User: The target is a polyisoprenoid-binding protein from Pseudomonadota: MKLRTIALATLAFALPALAAQLKTDATKSSVSAVFKQMNVPVEGKFKRFNAQIDYNSAKPETSKASMEIEVASFDLGDADFNKEAQKKDWFNGPQFPKATFVSSALKPAAGGKLDVSGKLTIKGKTADVAFPLTVKQEGTTQVFEGALPIKRLAFSIGEGEWKDTSMVADEVVIKFRVVATQ

The starting design is a 66-residue minibinder: SLNQRKFVKMIVKQKKKSEALGPNRKKAVYELLDIAMEHYKEHGSATDEEMAAFQAAFDAIAASPD

Predicted structure:
């Protein structure tokens, strides 16, 4: 019977810290954009980003999340495409070096997910966005995953002749995986 | 497919490169782009030989006088 008392003491040590700021592991984390060129899927990866997550598993609605992305780190696997992506018609990286997300709300949802809403800023244009966030815990490691569909033309990404959505689709899915430890 | 992705990449690159050309060469590139896009609509891809032929034609336009 006293072996059960040890289990109760273990539960007391497992009490989660409220508003814990997680330490992100950039080498195990990823942020990418998936879009179509003439109906062929293409994935570009943002190689440099900084995610901050203050996660409270007991009261998820008190949690906060933000992301800063260096747009110059966008890699399409092609040097010419990478250079083009930074030009004025696209990211205009010299003038707008960072894309940002800042959460406004996190709400518990079905299946252990969170409904996240917040403000996304790309190329100096801000939009309200919402997406489901999956949270998985593996020991001291937590994995946050999601996919955010956007329309690139709403952020003036691909201007002039590139407004033709038959060449580069308007729909873009921003995929992310943030690996963090307590 | 790999060839489908390569062909689409070539088409997009040539459209981008045309922005730096004068009006006559830009018009010639757009005419060749129309042919390449029609080929894509009909066949869904291009063979390595066909892509090489398209690339050589784009290169010849870029090397021509404007």
């Amino acid at each position: 019977m006293k072996l059960r008392t040890i289990a109760l003491a273990t539960l007391a040590f497992a009490l989660p810290a409220l508003a814990a700021q997680l330490k992100t592991d950039a080498t195990k984390s990823s942020v990418s954009a998936v879009f179509k060129q003439m109906n062929v899927p293409v994935e570009g990866k943002f190689k440099r980003f900084n995610a901050q997550i203050d996660y409270n598993s007991a009261k998820p609605e008190t949690s906060k999340a933000s992301m800063e992305i260096e747009v110059a780190s966008f890699d399409l696997g092609d040097a010419d495409f990478n250079k083009e992506a930074q030009k004025k018609d696209w990211f205009n990286g010299p003038q707008f070096p960072k894309a940002t997300f800042v959460s406004s709300a996190l709400k518990p949802a079905a299946g252990g997910k969170l409904d996240v809403s917040g403000k996304l800023t790309i190329k100096g244009k801000t939009a309200d966005v919402a997406f489901p966030l999956t949270v998985k815990q593996e020991g001291t490691t937590q994995v946050f995953e999601g996919a955010l569909p956007i329309k690139r033309l709403a952020f003036s990404i691909g201007e002039g002749e590139w407004k033709d959505t038959s060449m580069v689709a308007d729909e873009v899915v921003i995929k992310f995986r943030v690996v963090a430890t307590q | 497919s790999l060839n489908q992705r390569k062909f689409v990449k070539m088409i997009v690159k040539q459209k981008k490169k045309s922005e730096a050309l004068g009006p006559n060469r830009k018009k010639a590139v757009y005419e060749l782009l129309d042919i390449a896009m029609e080929h894509y609509k009909e066949h869904g891809s291009a063979t390595d030989e066909e892509m090489a032929a398209f690339q050589a034609a784009f290169d010849a336009i870029a090397a021509s006088p404007d």

How does it sit?

Model: The structures and binding changes here are all computed, not observed. The binder's first helix lies across target Q37, M38, V40, F81, W162 and M167, with its K9 and K13 forming salt bridges to target D78. The second helix reaches target M38, E161 and M167.

User: Binder V12 packs against target F81, W162 and M167. What's the verdict on V to G at position 12?

Model: Unfavorable: predicted binding is weaker, and no reliable pose emerges. Glycine probably leaves a hollow among these hydrophobic residues and loosens the helix.

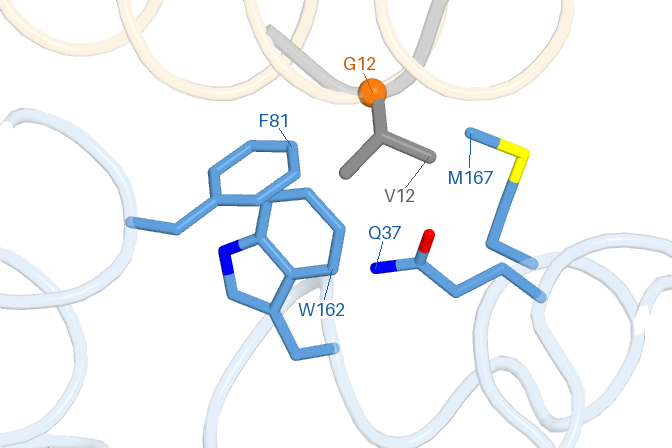
V to G at position 12, overlaid on the parent's pose, with the old side chain gray, the new residue orange, and target Q37, F81, W162 and M167 blue. The close-ups each come from a single predicted structure, whose polar contacts are dashed; the text follows the consensus of the predictions, so the two can differ.

User: Binder K17, in the first helix, has no consistent target contact. Does K to F at position 17 weaken or strengthen binding?

Model: It strengthens predicted binding, so this variant becomes the parent sequence. F17 has no consistent contact either, and binder K16 now lies near the like-charged target K87, so the contacts don't explain the gain.

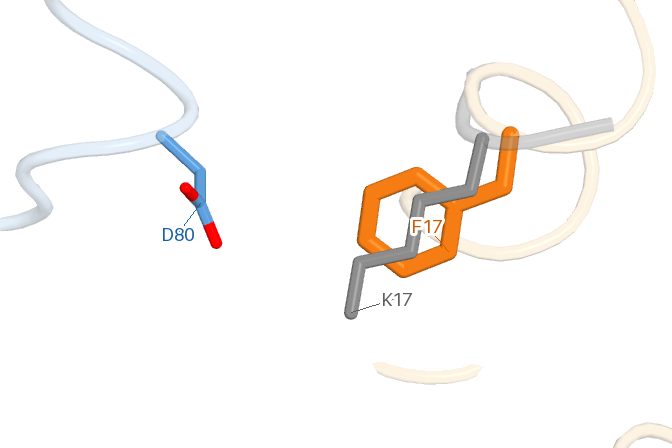
K to F at position 17, with target D80.

User: Binder K15 hydrogen-bonds to the backbone of target E161 and rests against E161, W162 and M167. Is K to L at position 15 bad news?

Model: Yes, predicted binding falls, and the placement becomes uncertain. Leucine's side chain cannot donate that hydrogen bond, which may be the cost.

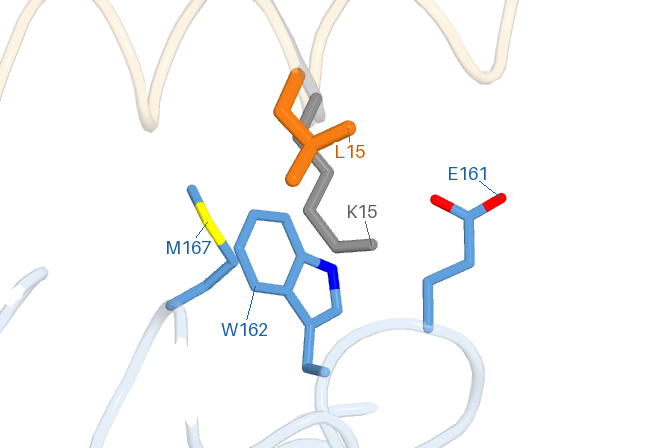
K to L at position 15, with target E161, W162 and M167.

User: Binder E19 hydrogen-bonds to target W162. What's the verdict on E to M at position 19?

Model: Unfavorable: weaker predicted binding, with no dependable pose. Methionine may be a poor substitute for a polar group here.

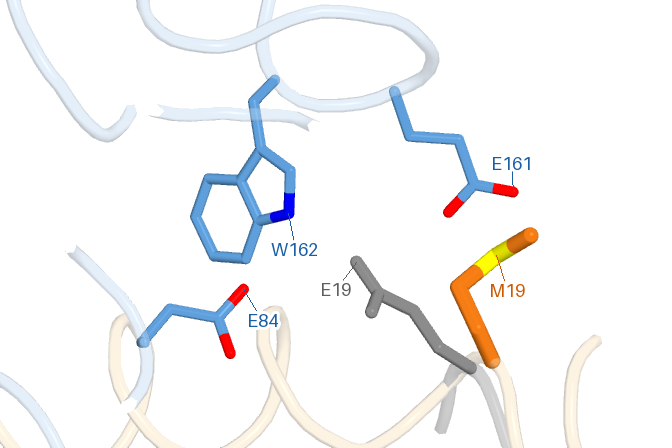
E to M at position 19, overlaid on the parent's pose, with target E84, E161 and W162.

User: Binder K13 forms salt bridges with target D78 and D80 and leans on D80 and F81. Does K to Y at position 13 weaken or strengthen binding?

Model: It weakens binding in the prediction, leaving the pose unresolved. Tyrosine likely suffers from having no positive charge to offer the aspartates.

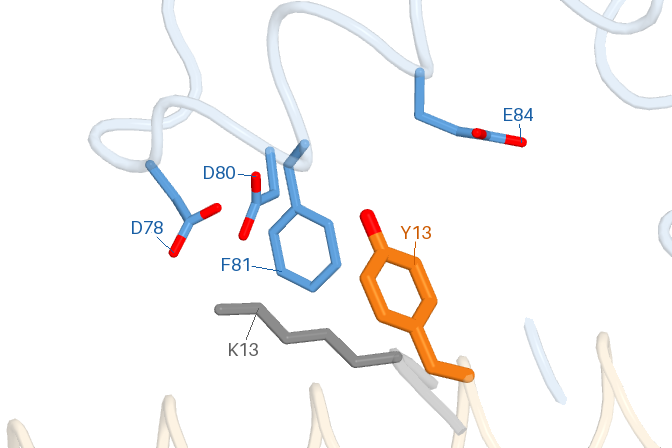
K to Y at position 13, with target D78, D80, F81 and E84.

User: Is K to P at position 13, replacing that same salt-bridging lysine, bad news?

Model: Yes, predicted binding drops sharply, without a trustworthy pose. Besides removing the charge, proline lacks a backbone NH and probably disrupts the main binding helix.

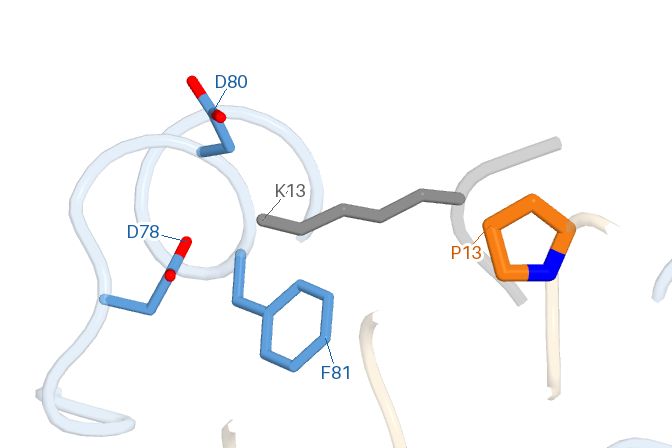
K to P at position 13, with target D78, D80 and F81.

User: Binder F17 has no lasting hold on the target. What's the verdict on F to R at position 17?

Model: Unfavorable: modelled binding is weaker and the pose uncertain. Both lysine and arginine trail phenylalanine, hinting at a preference for an uncharged or aromatic residue, though no contact shows why.

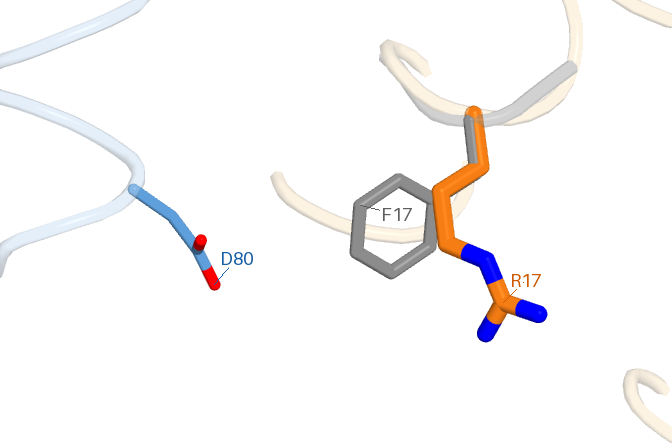
F to R at position 17, overlaid on the parent's pose, with target D80.

User: Binder I11 packs against target M38 and M167. Does I to M at position 11 weaken or strengthen binding?

Model: It strengthens predicted binding, and the mutation joins F17 in the parent sequence. M11 touches only M38, so added contacts aren't the reason. An unbranched, flexible side chain may suit both M38 and the helix better.

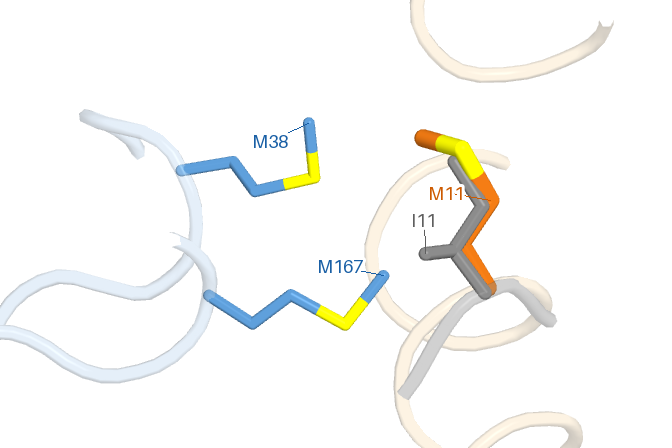
I to M at position 11, with target M38 and M167.

User: Binder V12 now sits among target Q37, F81, W162 and M167. Is V to F at position 12 bad news?

Model: Yes, computed binding is much weaker, although F12 keeps those neighbors and also reaches target V168. The ring probably crowds the site. With glycine also losing, this looks like a space sized for a small hydrophobic side chain.

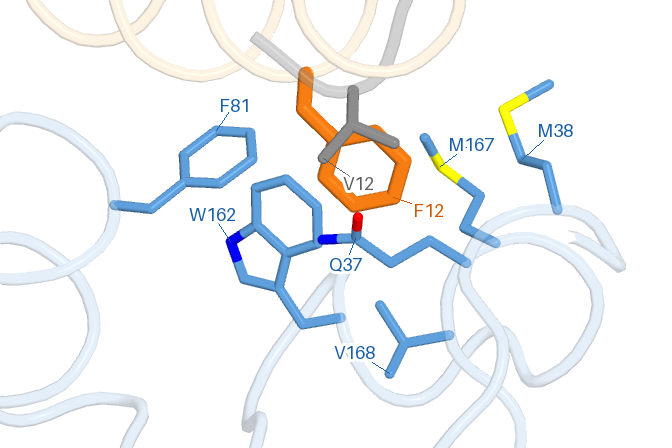
V to F at position 12, with target Q37, M38, F81, W162, M167 and V168.

User: Binder K16 lies against target E84 and W162. What's the verdict on K to I at position 16?

Model: Very favorable: predicted binding is far stronger, and this becomes the parent sequence. I16 keeps both neighbors and adds target F81, while binder F17 meets target D80 and binder M37 meets target S166. Isoleucine probably extends the hydrophobic packing beside V12, and it removes a positive charge near target K87. The gain comes despite losing the links from binder E19 to target W162 and binder K26 to target E161.

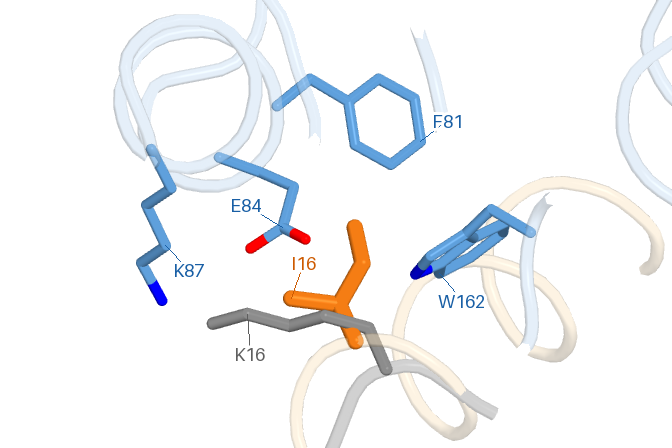
K to I at position 16, with target F81, E84, K87 and W162.

User: Binder E19 now only grazes target E161. Does E to Q at position 19 weaken or strengthen binding?

Model: Neither; predicted binding holds about steady, and the parent sequence stays. Q19 hydrogen-bonds to E161, as does binder Y30, and binder K26 regains its salt bridge there. These polar links may add little because water competes for them.

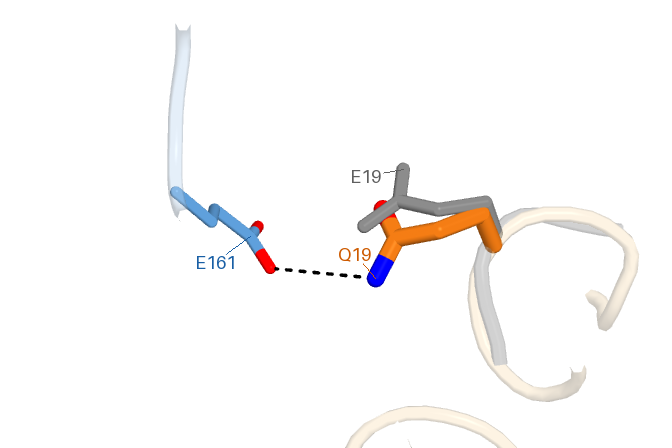
E to Q at position 19, with target E161.

User: Binder Q4, early in the first helix, touches target V40. Is Q to F at position 4 bad news?

Model: Yes, predicted binding is far weaker. F4 still touches V40, while binder M37 loses target S166. The bulky ring might shift the binder, but the contacts hardly account for so large a drop.

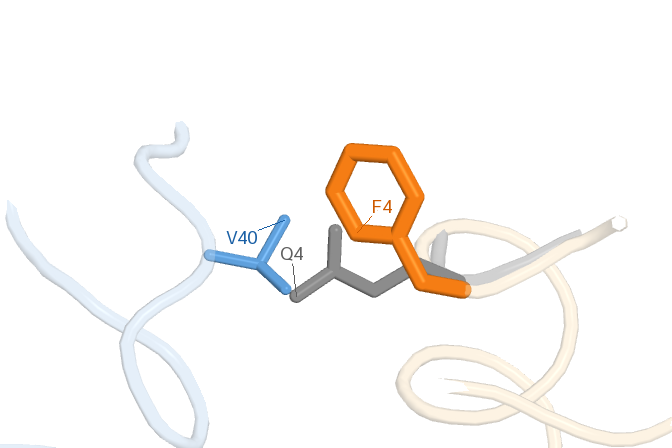
Q to F at position 4, with target V40.

User: Binder K15 still bonds to the target's E161 backbone and packs against E161, W162 and M167. What's the verdict on K to W at position 15?

Model: Very unfavorable: much weaker predicted binding. W15 touches W162 and M167 but loses E161, and binder M37 leaves target S166 and M167. Binder E19 and Y30 gain hydrogen bonds without rescuing it. Tryptophan's bulk probably compounds the loss of lysine's bond.

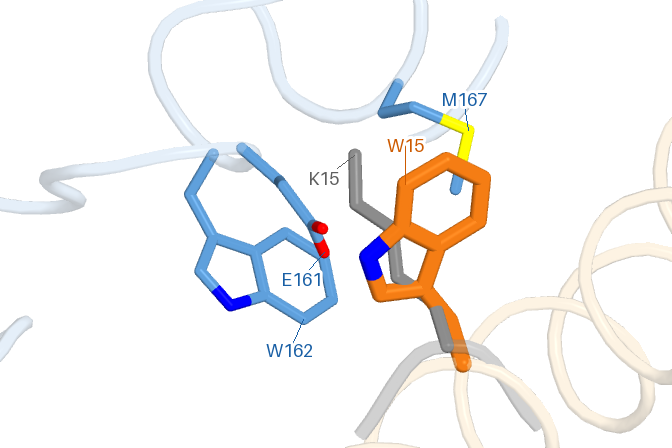
K to W at position 15, with target E161, W162 and M167.

User: Does V to K's place, that is, K to V at position 15, weaken or strengthen binding, given the same contacts?

Model: It weakens predicted binding. V15 reaches only W162, and binder M37 loses target M38 and S166, though binder K26 and Y30 gain links to E161. Leucine, tryptophan and valine all lose, suggesting that lysine's long stem and bonding tip matter together.

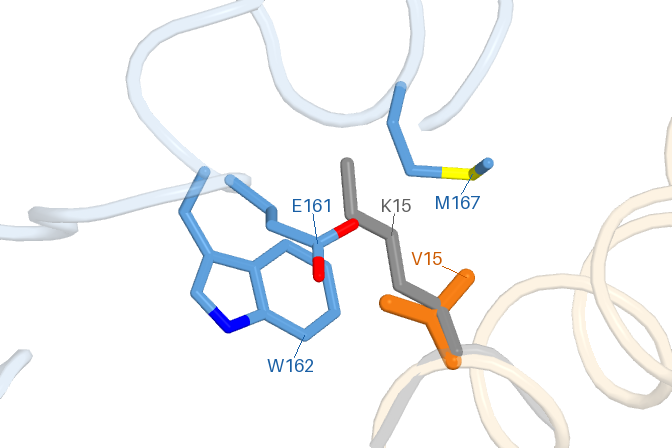
K to V at position 15, with target E161, W162 and M167.

User: Binder Y30, in the second helix, rests on target E161. Is Y to F at position 30 bad news?

Model: Neither good nor bad: predicted binding hardly moves, so Y30 stays. F30 rests on E161 too, suggesting the hydroxyl is dispensable. Binder E19 gains bonds to target K87 and W162 but nears the like-charged E84.

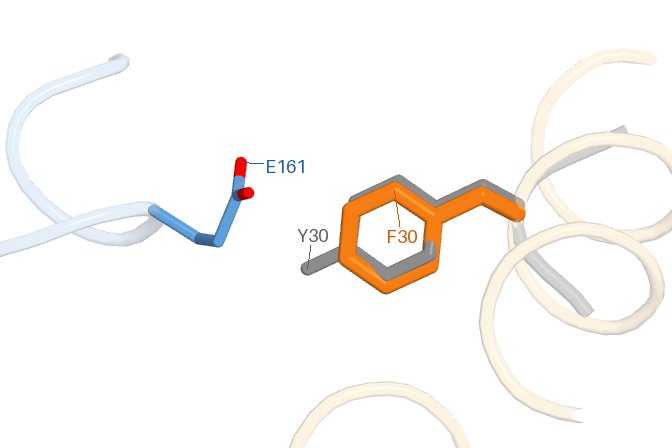
Y to F at position 30, with target E161.

User: Binder M11 packs against target M38. What's the verdict on M to Q at position 11?

Model: Unfavorable: binding is predicted to weaken. Q11 still meets M38, but binder R5 loses target V40. Glutamine is about methionine's length, so its polar amide is the likely mismatch.

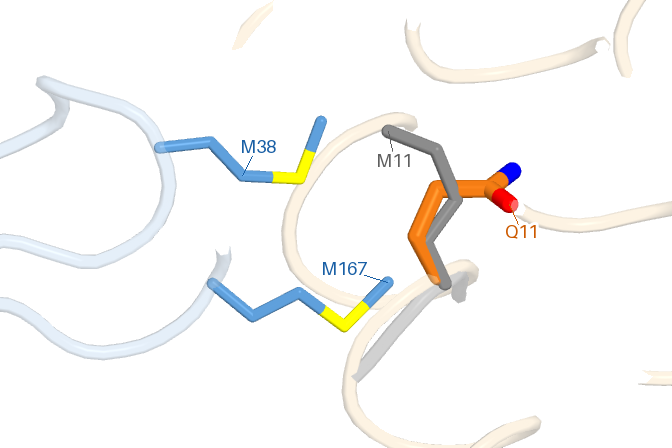
M to Q at position 11, with target M38 and M167.

User: Binder K13 still pairs with target D78 and D80 and touches F81. Does K to M at position 13 weaken or strengthen binding?

Model: It weakens predicted binding. M13 keeps the packing against D80 and F81 but loses the salt bridges. Since methionine resembles lysine in shape, this points most directly to the charge.

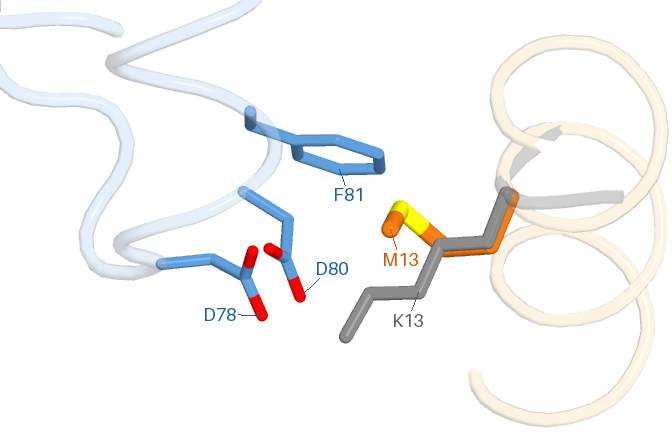
K to M at position 13, with target D78, D80 and F81.

User: Which design comes out best?

Model: The best carries I to M at position 11, K to I at position 16 and K to F at position 17. Its modelled interface is confident, and it is predicted to bind far better than the start: SLNQRKFVKMMVKQKIFSEALGPNRKKAVYELLDIAMEHYKEHGSATDEEMAAFQAAFDAIAASPD

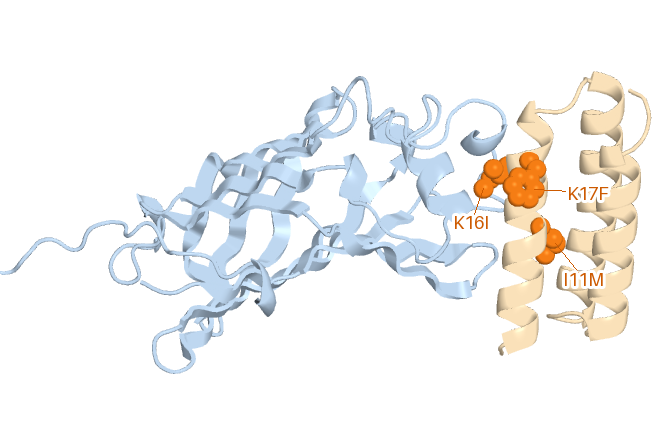
The final complex, with the target pale blue, the binder pale orange, and side chains that differ from the start as orange spheres.

User: What does this target want from a binder?

Model: The predictions favor a helix presenting compact hydrophobic side chains, V12 and I16, to target F81 and W162, with M11 against target M38. They favor lysines flanking that patch: K13 for target D78 and D80, and K15 for the E161 backbone. Phenylalanine is preferred to a positive residue at binder position 17, for less clear reasons. Binder V8, K9, M37 and Y40 also contact the target but are untested.

Glutamine at binder position 19 and phenylalanine at 30 are tolerated, and extra polar links to target E161 bring no evident gain. The predictions disfavor large rings at binder positions 4, 12 and 15, glycine at 12, glutamine at 11, methionine at 19, and replacing either flanking lysine, especially with a helix-breaking proline at 13.